An arginine in a loop, just ahead of a short strand, marks one end of this site on a DUF4160 domain-containing protein from Negativicutes. A neighbouring helix completes the surface offered to the binder, a nanobody. The structures and binding outcomes here are computational estimates, and none has been measured.

Target: MLYKLLGYTIYFWSGDAGEPVHVHVCQGRPTENATKIWVGERVILEHNKSKIPDADLLKILRFVSQNKKRIIEQWNKHFGI

Starting nanobody: DVQLVESGGGLVQAGGSLRVSCAASGRTFTLVSMGWFRQAPGKEREFVAAISIFDGSTYYADSVKGRFTISRDSAKNTVYLQMNSLKPEDTAVYYCAATNAFDDDPLKGADDYNYWGQGTQVTVSS

Backbone model:
């Protein structure tokens, strides 16, 4: 788990190795349908399969954008890159 | 994966009004912003207006501020550009654009948008 925001959990998996940097967002426990957001120079919504309401999703996207450098650093530390 | 189709262009006299529309289809659930650009003959494509999908915030180029209004029908994934007090210098091909890239700042650069329509001609006669 990287962050908690508005009752959502923002995280990445150990199994995400080899992919571009991204986070999953879910309410409660991690699921395969968790919302996915790519994190790089731009923050890109890949999908919202967990159907997070627009108001919450905007706040989450803003938070991820504001913390993107920290998220990338945590990813790089975790995967040794 | 996202298709954008513009409509509503045409010929209008200076001082007149025109509304252009852009319908989005495909993977529209990933979009965070939609907007309009325009390109006059011999000029670069320029930003006109944009709207945020999530909160409806709107942004305008200075040259159109107060004359143009962007709006969205959220049920239909359609954005509109209402163009009032048209001038001959507004003559251009108007392009709908969309992006799934989020940014804190308004997305006003053409490079920020990754989906584009075919364009619709707007001609303003004097």
């Amino acid at each position: 788990m990287l962050y908690k925001l508005l009752g959502y959990t923002i995280y990445f998996w150990s199994g995400d190795a080899g992919e571009p940097v991204h986070v999953h967002v879910c309410q409660g426990r991690p699921t395969e349908n968790a919302t996915k957001i790519w994190v790089g120079e731009r923050v890109i919504l890949e999908h919202n399969k967990s159907k997070i309401p627009d108001a919450d999703l905007l706040k989450i996207l803003r938070f991820v954008s504001q913390n993107k450098k920290r998220i990338i650093e945590q990813w790089n530390k975790h995967f040794g890159i | 994966d996202v298709q954008l189709v513009e409509s509503g262009g045409g010929l209008v006299q200076a001082g007149g009004s025109l509304r252009v529309s852009c319908a989005a289809s495909g993977r529209t659930f990933t979009l965070v912003s939609m907007g309009w650009f325009r390109q006059a003959p011999g000029k670069e494509r320029e930003f006109v207006a944009a709207i945020s999908i999530f909160d409806g915030s709107t942004y305008y180029a200075d040259s159109v501020k107060g004359r143009f209004t962007i709006s969205r029908d959220s049920a239909k994934n359609t954005v509109y550009l209402q163009m009032n007090s048209l001038k001959p210098e507004d003559t251009a091909v108007y392009y709908c654009a969309a992006t799934n890239a989020f940014d804190d700042d308004p997305l006003k650069g053409a490079d920020d948008y990754n989906y584009w329509g075919q364009g619709t001609q707007v001609t303003v006669s004097s």

Numbering is sequential along each chain, with no antibody scheme. The target's R42 leads into the strand from V43 to H47, and its helix presents D54, L57, L58, L61, R62, S65 and Q66. Each variant carries a mutation in the nanobody and is compared with the incumbent, the best design so far, initially the starting one.

## Variant 1

Problem: If D to F at position 55 is made, does predicted binding suffer?

Solution: Yes, badly. The binder's D55, in CDR2, rests against the target's L58. Phenylalanine might seem a natural partner for leucine, but the variant cannot be placed reliably. The ring may be too bulky here.

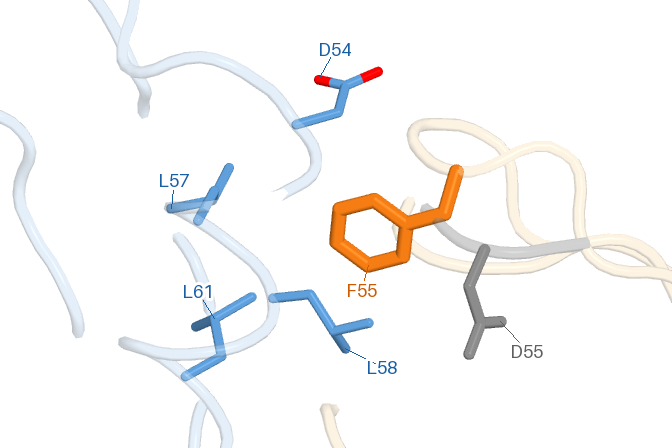
D to F at position 55 near target D54, L57, L58 and L61, with the old side chain gray, the new one orange and target residues blue. The close-ups each come from a single predicted structure, whose polar contacts are dashed; a bond that most other predictions lack is treated as absent in the text.

## Variant 2

Problem: Does F to Y at position 54 push predicted affinity up or down?

Solution: Neither, it seems. Either ring at this CDR2 position lies against the target's D54, L57, L58 and L61, so the added hydroxyl appears tolerated. Elsewhere, the binder's D104 gains a hydrogen bond to target Q66, while its N100 loses a backbone bond to target L45.

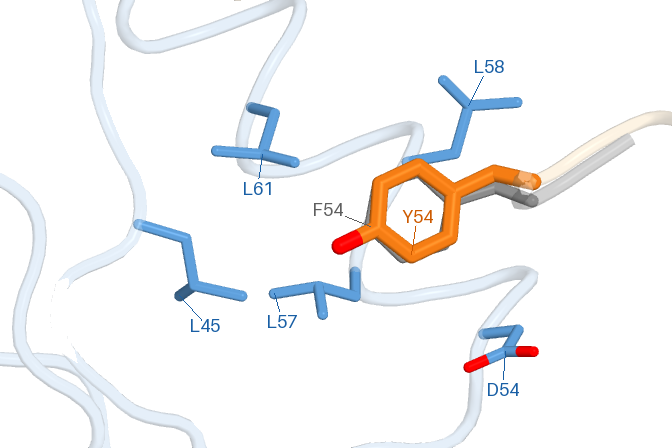
F to Y at position 54, with target L45, D54, L57, L58 and L61.

## Variant 3

Problem: Does T to K at position 30 gain or lose affinity against the incumbent?

Solution: Neither; predicted affinity is conserved. Both residues only graze the target's L45 and E46 from CDR1, and lysine forms no salt bridge. The binder's R27 loses its bond to the target's E46 backbone, and its N100 leaves target I44, at no evident cost.

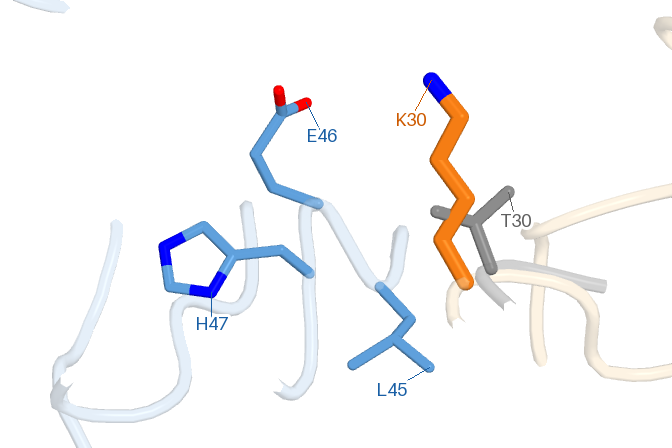
T to K at position 30, with target L45, E46 and H47.

## Variant 4

Problem: Is N to F at position 100 likely to make the binder stickier?

Solution: No, it is predicted to be less sticky. The binder's N100, in CDR3, leans on target I44 and pairs backbone to backbone with L45. Phenylalanine leaves the pose uncertain, perhaps because a large ring crowds this close approach to the strand.

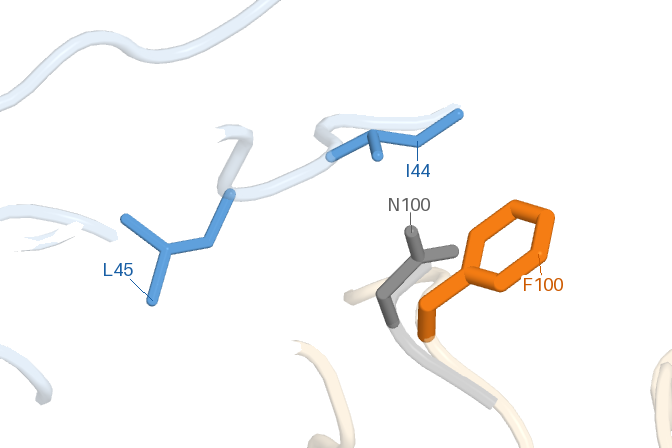
N to F at position 100, with target I44 and L45.

## Variant 5

Problem: Could N to M at position 100 give a tighter hold?

Solution: No, the modelled hold is looser. Methionine is more flexible than phenylalanine, yet it too yields no dependable pose. The spot beside the target's I44 and L45 seems to prefer a short polar side chain.

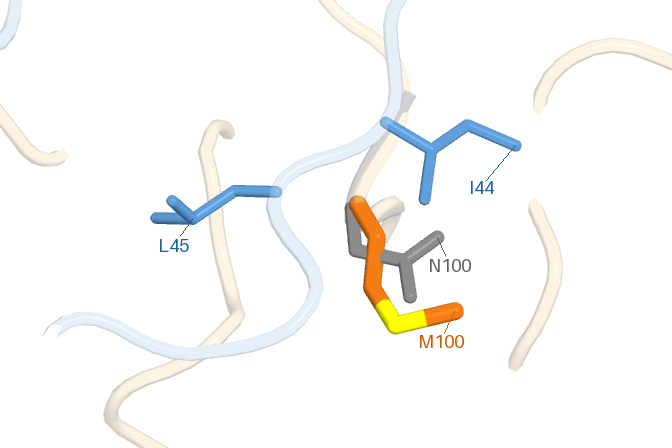
N to M at position 100, with target I44 and L45.

## Variant 6

Problem: Is it correct that F to L at position 102 outperforms the incumbent?

Solution: Incorrect; it is predicted to underperform by a wide margin. The binder's F102, in CDR3, bonds through its backbone to target V43 and nestles among V43, L58, L61, R62 and S65. Leucine gives no trustworthy pose, probably because it is too small to span strand and helix.

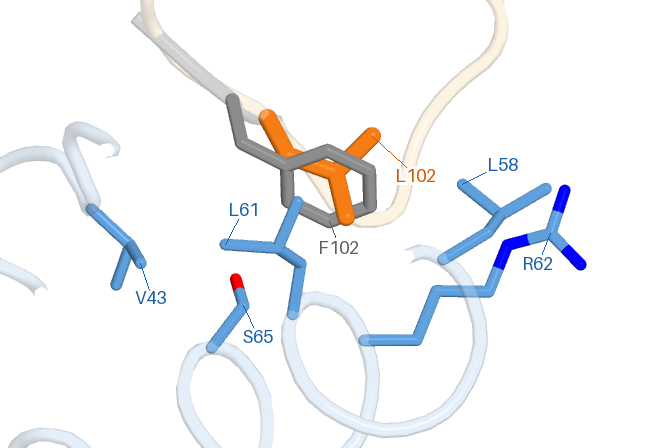
F to L at position 102, with target V43, L58, L61, R62 and S65.

## Variant 7

Problem: With N in place of F at position 102, would binding suffer?

Solution: Yes, severely in the prediction, and the docking is again unresolved. Asparagine is smaller and polar, an unpromising match for the target's V43, L58 and L61. Taken with leucine, it suggests a need for both bulk and hydrophobicity.

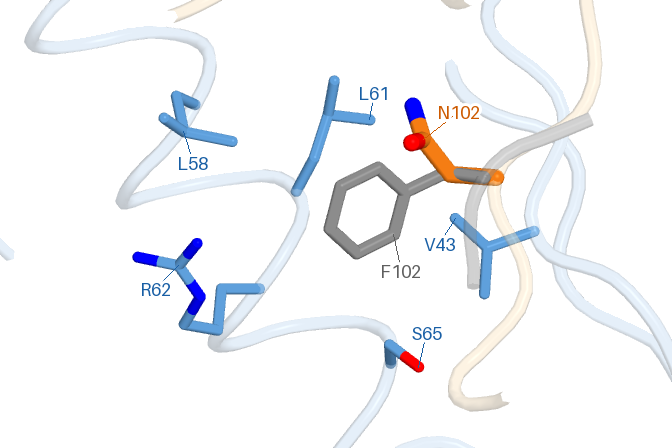
F to N at position 102, laid onto the earlier pose, with target V43, L58, L61, R62 and S65.

## Variant 8

Problem: Which way does A to P at position 101 move predicted affinity?

Solution: Far down. The binder's A101 touches target R42 and sits between the CDR3 residues whose backbones pair with the strand. No reliable pose emerges with proline, whose ring may bend the backbone out of that arrangement.

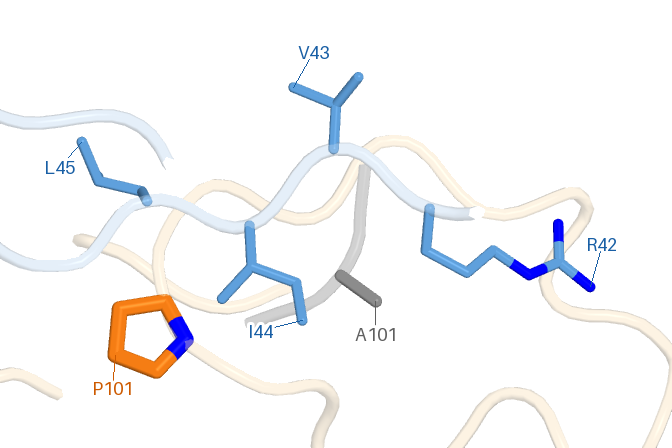
A to P at position 101, laid onto the earlier pose, with target R42, V43, I44 and L45.

## Variant 9

Problem: Does F to L at position 54 gain or lose affinity?

Solution: It gains a great deal of predicted affinity and becomes the incumbent. Leucine keeps the target's D54 and L58 but gives up L57 and L61. The binder's V32 now meets target L45, and its D104 bonds to Q66. Lost are the salt bridge from binder R27 to target E46 and the packing of binder F29 and N100 on target H47 and I44. The smaller side chain may let the nanobody seat better.

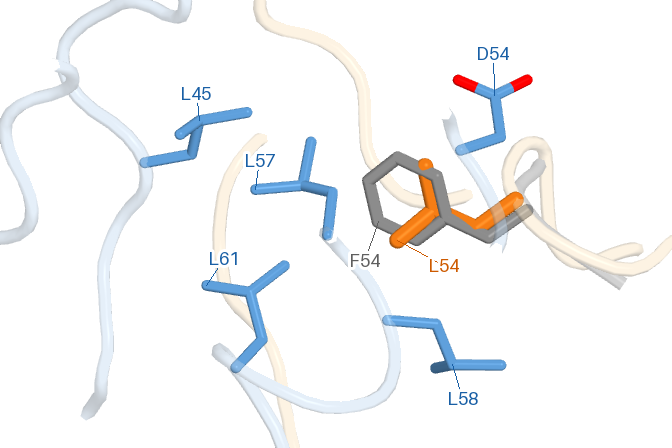
F to L at position 54, with target L45, D54, L57, L58 and L61.

## Variant 10

Problem: Should T to S at position 30 make the binder stickier?

Solution: No, it is expected to be much less sticky. Threonine only brushes the target's strand, whereas serine hydrogen bonds to target D54 in a shifted pose. The binder's L31, A101 and F102 gain packing on target L58, R42 and V43 respectively, but its V32 leaves L45 and its L54 leaves the helix. Those losses seem to outweigh the gains.

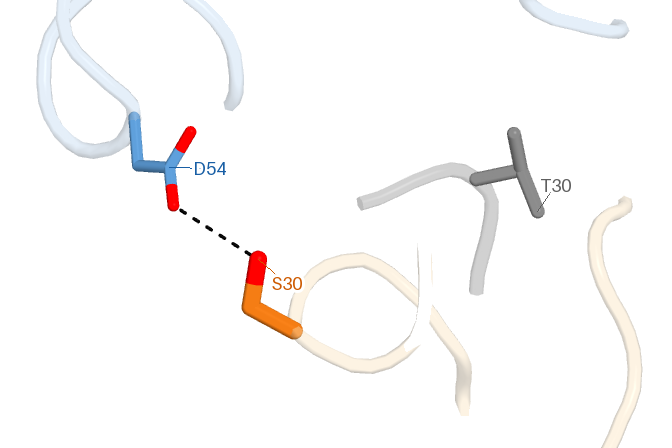
T to S at position 30 beside target D54, with the old binder laid onto the new pose.

## Variant 11

Problem: Could D to Y at position 104 tighten the binder's hold?

Solution: No, the computed hold is far looser. The binder's D104, in CDR3, lies against target R62, forms a salt bridge with it and hydrogen bonds to Q66. Tyrosine leaves the placement in doubt, plausibly because it trades a complementary charge for bulk.

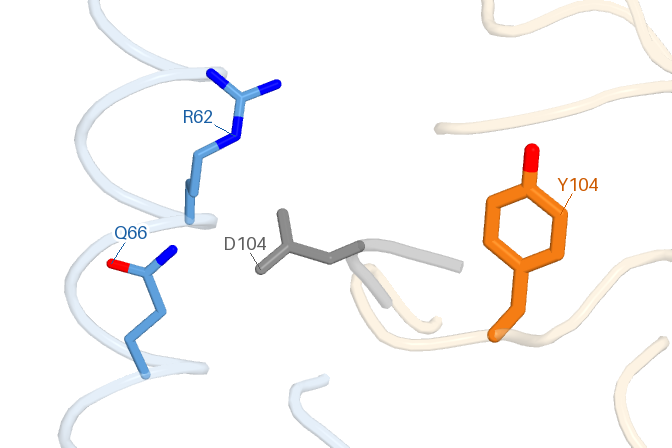
D to Y at position 104, laid onto the earlier pose, with target R62 and Q66.

## Variant 12

Problem: Is it fair to say that D to S at position 111 beats the incumbent?

Solution: No; predicted performance is on par. The binder's D111, in CDR3, bonds to target R42 through its backbone, while serine makes no lasting contact. The binder's D103 gains a salt bridge to R42, perhaps compensating, and its D104 loses packing on target R62.

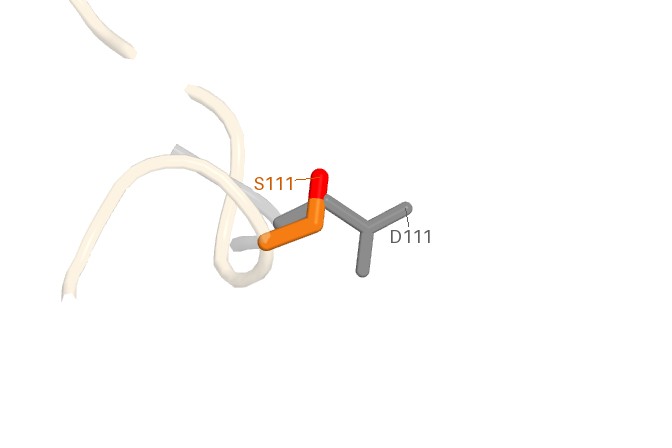
D to S at position 111, with no target residue close enough to draw.

## Variant 13

Problem: If F to S at position 29 is made, does binding suffer?

Solution: No, predicted binding improves, and this variant becomes the incumbent. The binder's F29, in CDR1, by now only skims target L45 and H47, and serine skims L45 alone. The binder's R27 regains its salt bridge with target E46. Shedding an underused ring may help the loop settle.

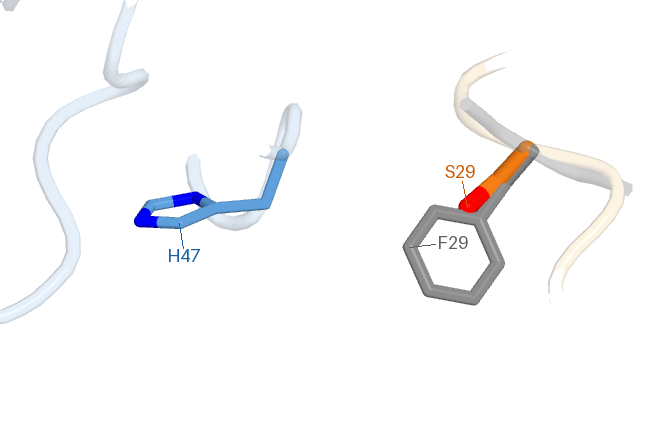
F to S at position 29, with target H47.

## Variant 14

Problem: Does D to E at position 112 send affinity up or down?

Solution: Neither direction, by the prediction. The binder's D112, in CDR3, forms a salt bridge with target R42, while the longer glutamate bonds to it through the backbone instead. The binder's V32 loses its packing on target L45, and its N100 loses a hydrogen bond there. The contacts do not explain why these losses cost so little.

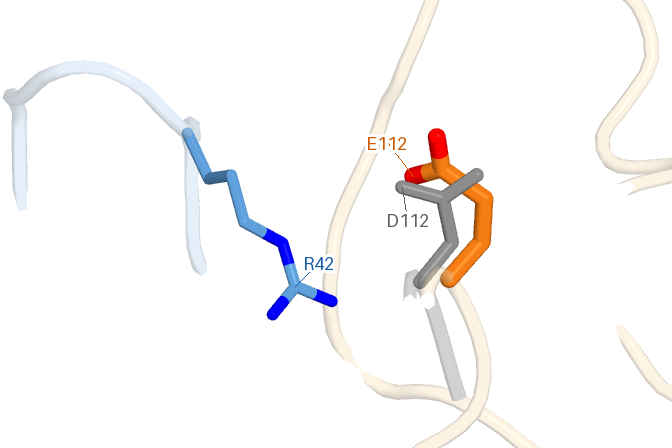
D to E at position 112, with target R42.

## Variant 15

Problem: Against the incumbent, does L to Q at position 54 gain or lose affinity?

Solution: It loses predicted affinity. Glutamine touches the target's D54 and L58 just as leucine does, so the difference is probably chemical: a polar amide is a poorer partner for the hydrophobic L58.

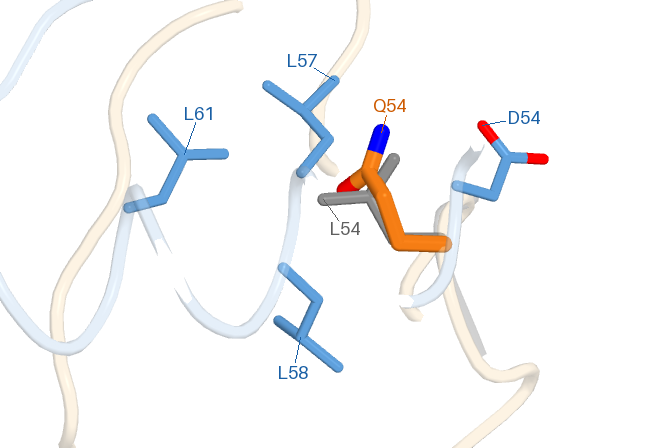
L to Q at position 54, with target D54, L57, L58 and L61.

## Variant 16

Problem: Is R to Y at position 27 likely to make the binder stickier?

Solution: No, modelled stickiness is about unchanged. The binder's R27, in CDR1, has a salt bridge to target E46 and a hydrogen bond to its backbone. Tyrosine hardly reaches E46 or H47, so those bonds appear dispensable.

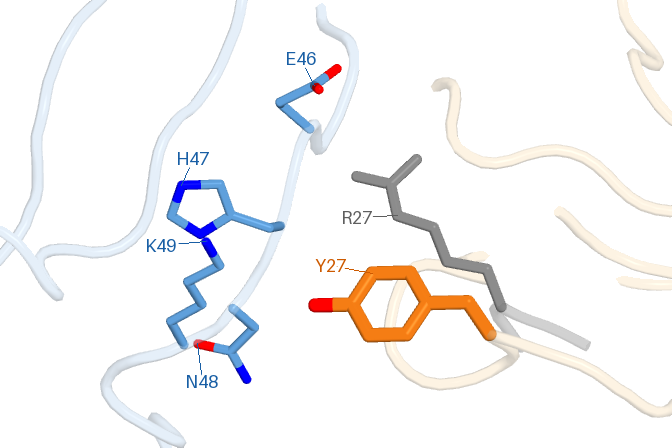
R to Y at position 27, with target E46, H47, N48 and K49.

## Variant 17

Problem: Might L to A at position 54 give a tighter hold?

Solution: No, the predicted hold is much looser. Alanine still touches target L58 but loses D54. With the aromatic rings and glutamine also trailing leucine, this position seems to want a medium-sized hydrophobic side chain.

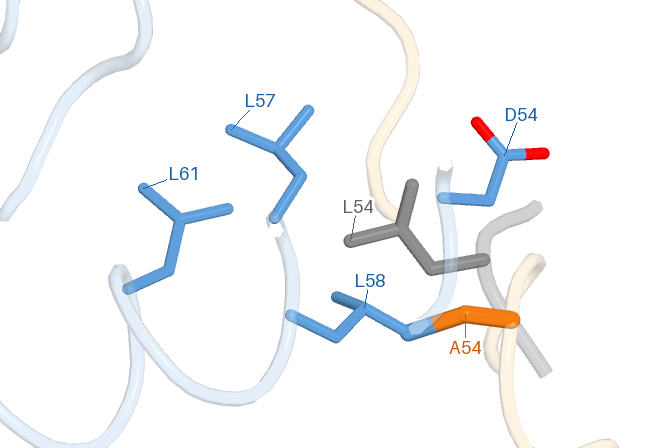
L to A at position 54, with target D54, L57, L58 and L61.

## Variant 18

Problem: Is it correct that A to I at position 101 outperforms the incumbent?

Solution: Correct; it is predicted to bind better and becomes the incumbent. Alanine here only grazes target R42, V43 and I44, whereas isoleucine presses against R42 and I44. It likely adds hydrophobic contact without proline's backbone constraint. The binder's R27 loses its salt bridge to target E46.

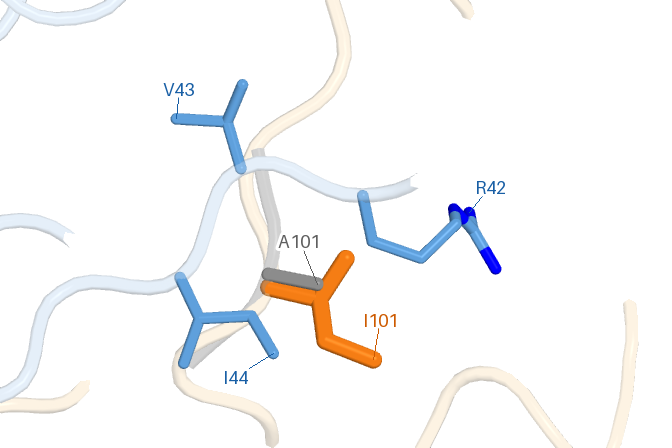
A to I at position 101, with target R42, V43 and I44.

## Variant 19

Problem: Would binding suffer from D to E at position 104?

Solution: No, it is predicted to hold steady. Aspartate lies against target R62 and forms a salt bridge with it. Glutamate loses the bridge but touches R62 and Q66, hydrogen bonding to the latter. Unlike tyrosine, it keeps the negative charge, which may explain the tolerance.

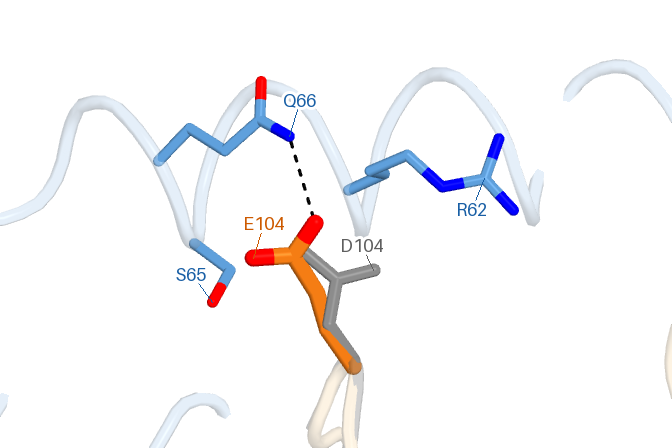
D to E at position 104, with target R62, S65 and Q66.

## What the target wants

The best design carries F to L at position 54, F to S at position 29 and A to I at position 101. Its modelled interface is confident, and it is predicted to bind far better than the start.

Final nanobody: DVQLVESGGGLVQAGGSLRVSCAASGRTSTLVSMGWFRQAPGKEREFVAAISILDGSTYYADSVKGRFTISRDSAKNTVYLQMNSLKPEDTAVYYCAATNIFDDDPLKGADDYNYWGQGTQVTVSS

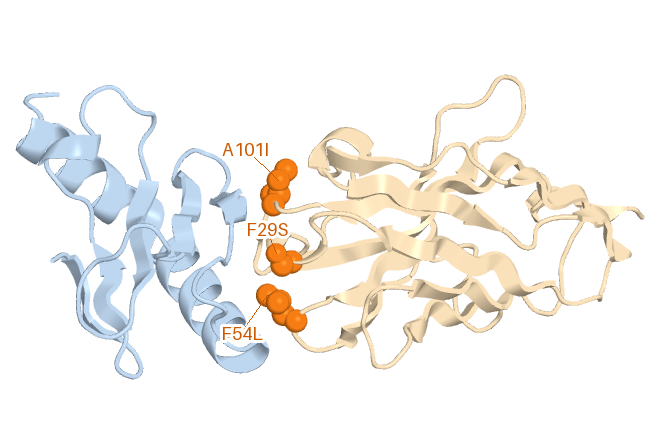
The final complex, with the target pale blue, the binder pale orange and the mutated side chains as orange spheres.

The predictions favor a CDR3 that pairs with the target's strand through the backbones of binder N100 and F102. They prefer short, polar asparagine at 100, isoleucine at 101 against target R42 and I44, and phenylalanine at 102 against target L58, L61, R62 and S65. Either acid serves at binder position 104 beside target R62, or at 112 beside R42.

On the target's helix, leucine is favored at binder position 54, with D55 also resting on target L58 and the framework's K76 forming a salt bridge with target D54. In CDR1, V32 meets target L45, serine is preferred to phenylalanine at 29, and R27 appears replaceable.

The predictions argue against large hydrophobic residues at binder positions 55 and 100, proline at 101, smaller side chains at 102, tyrosine at 104, serine at 30, and aromatic, polar or tiny side chains at 54.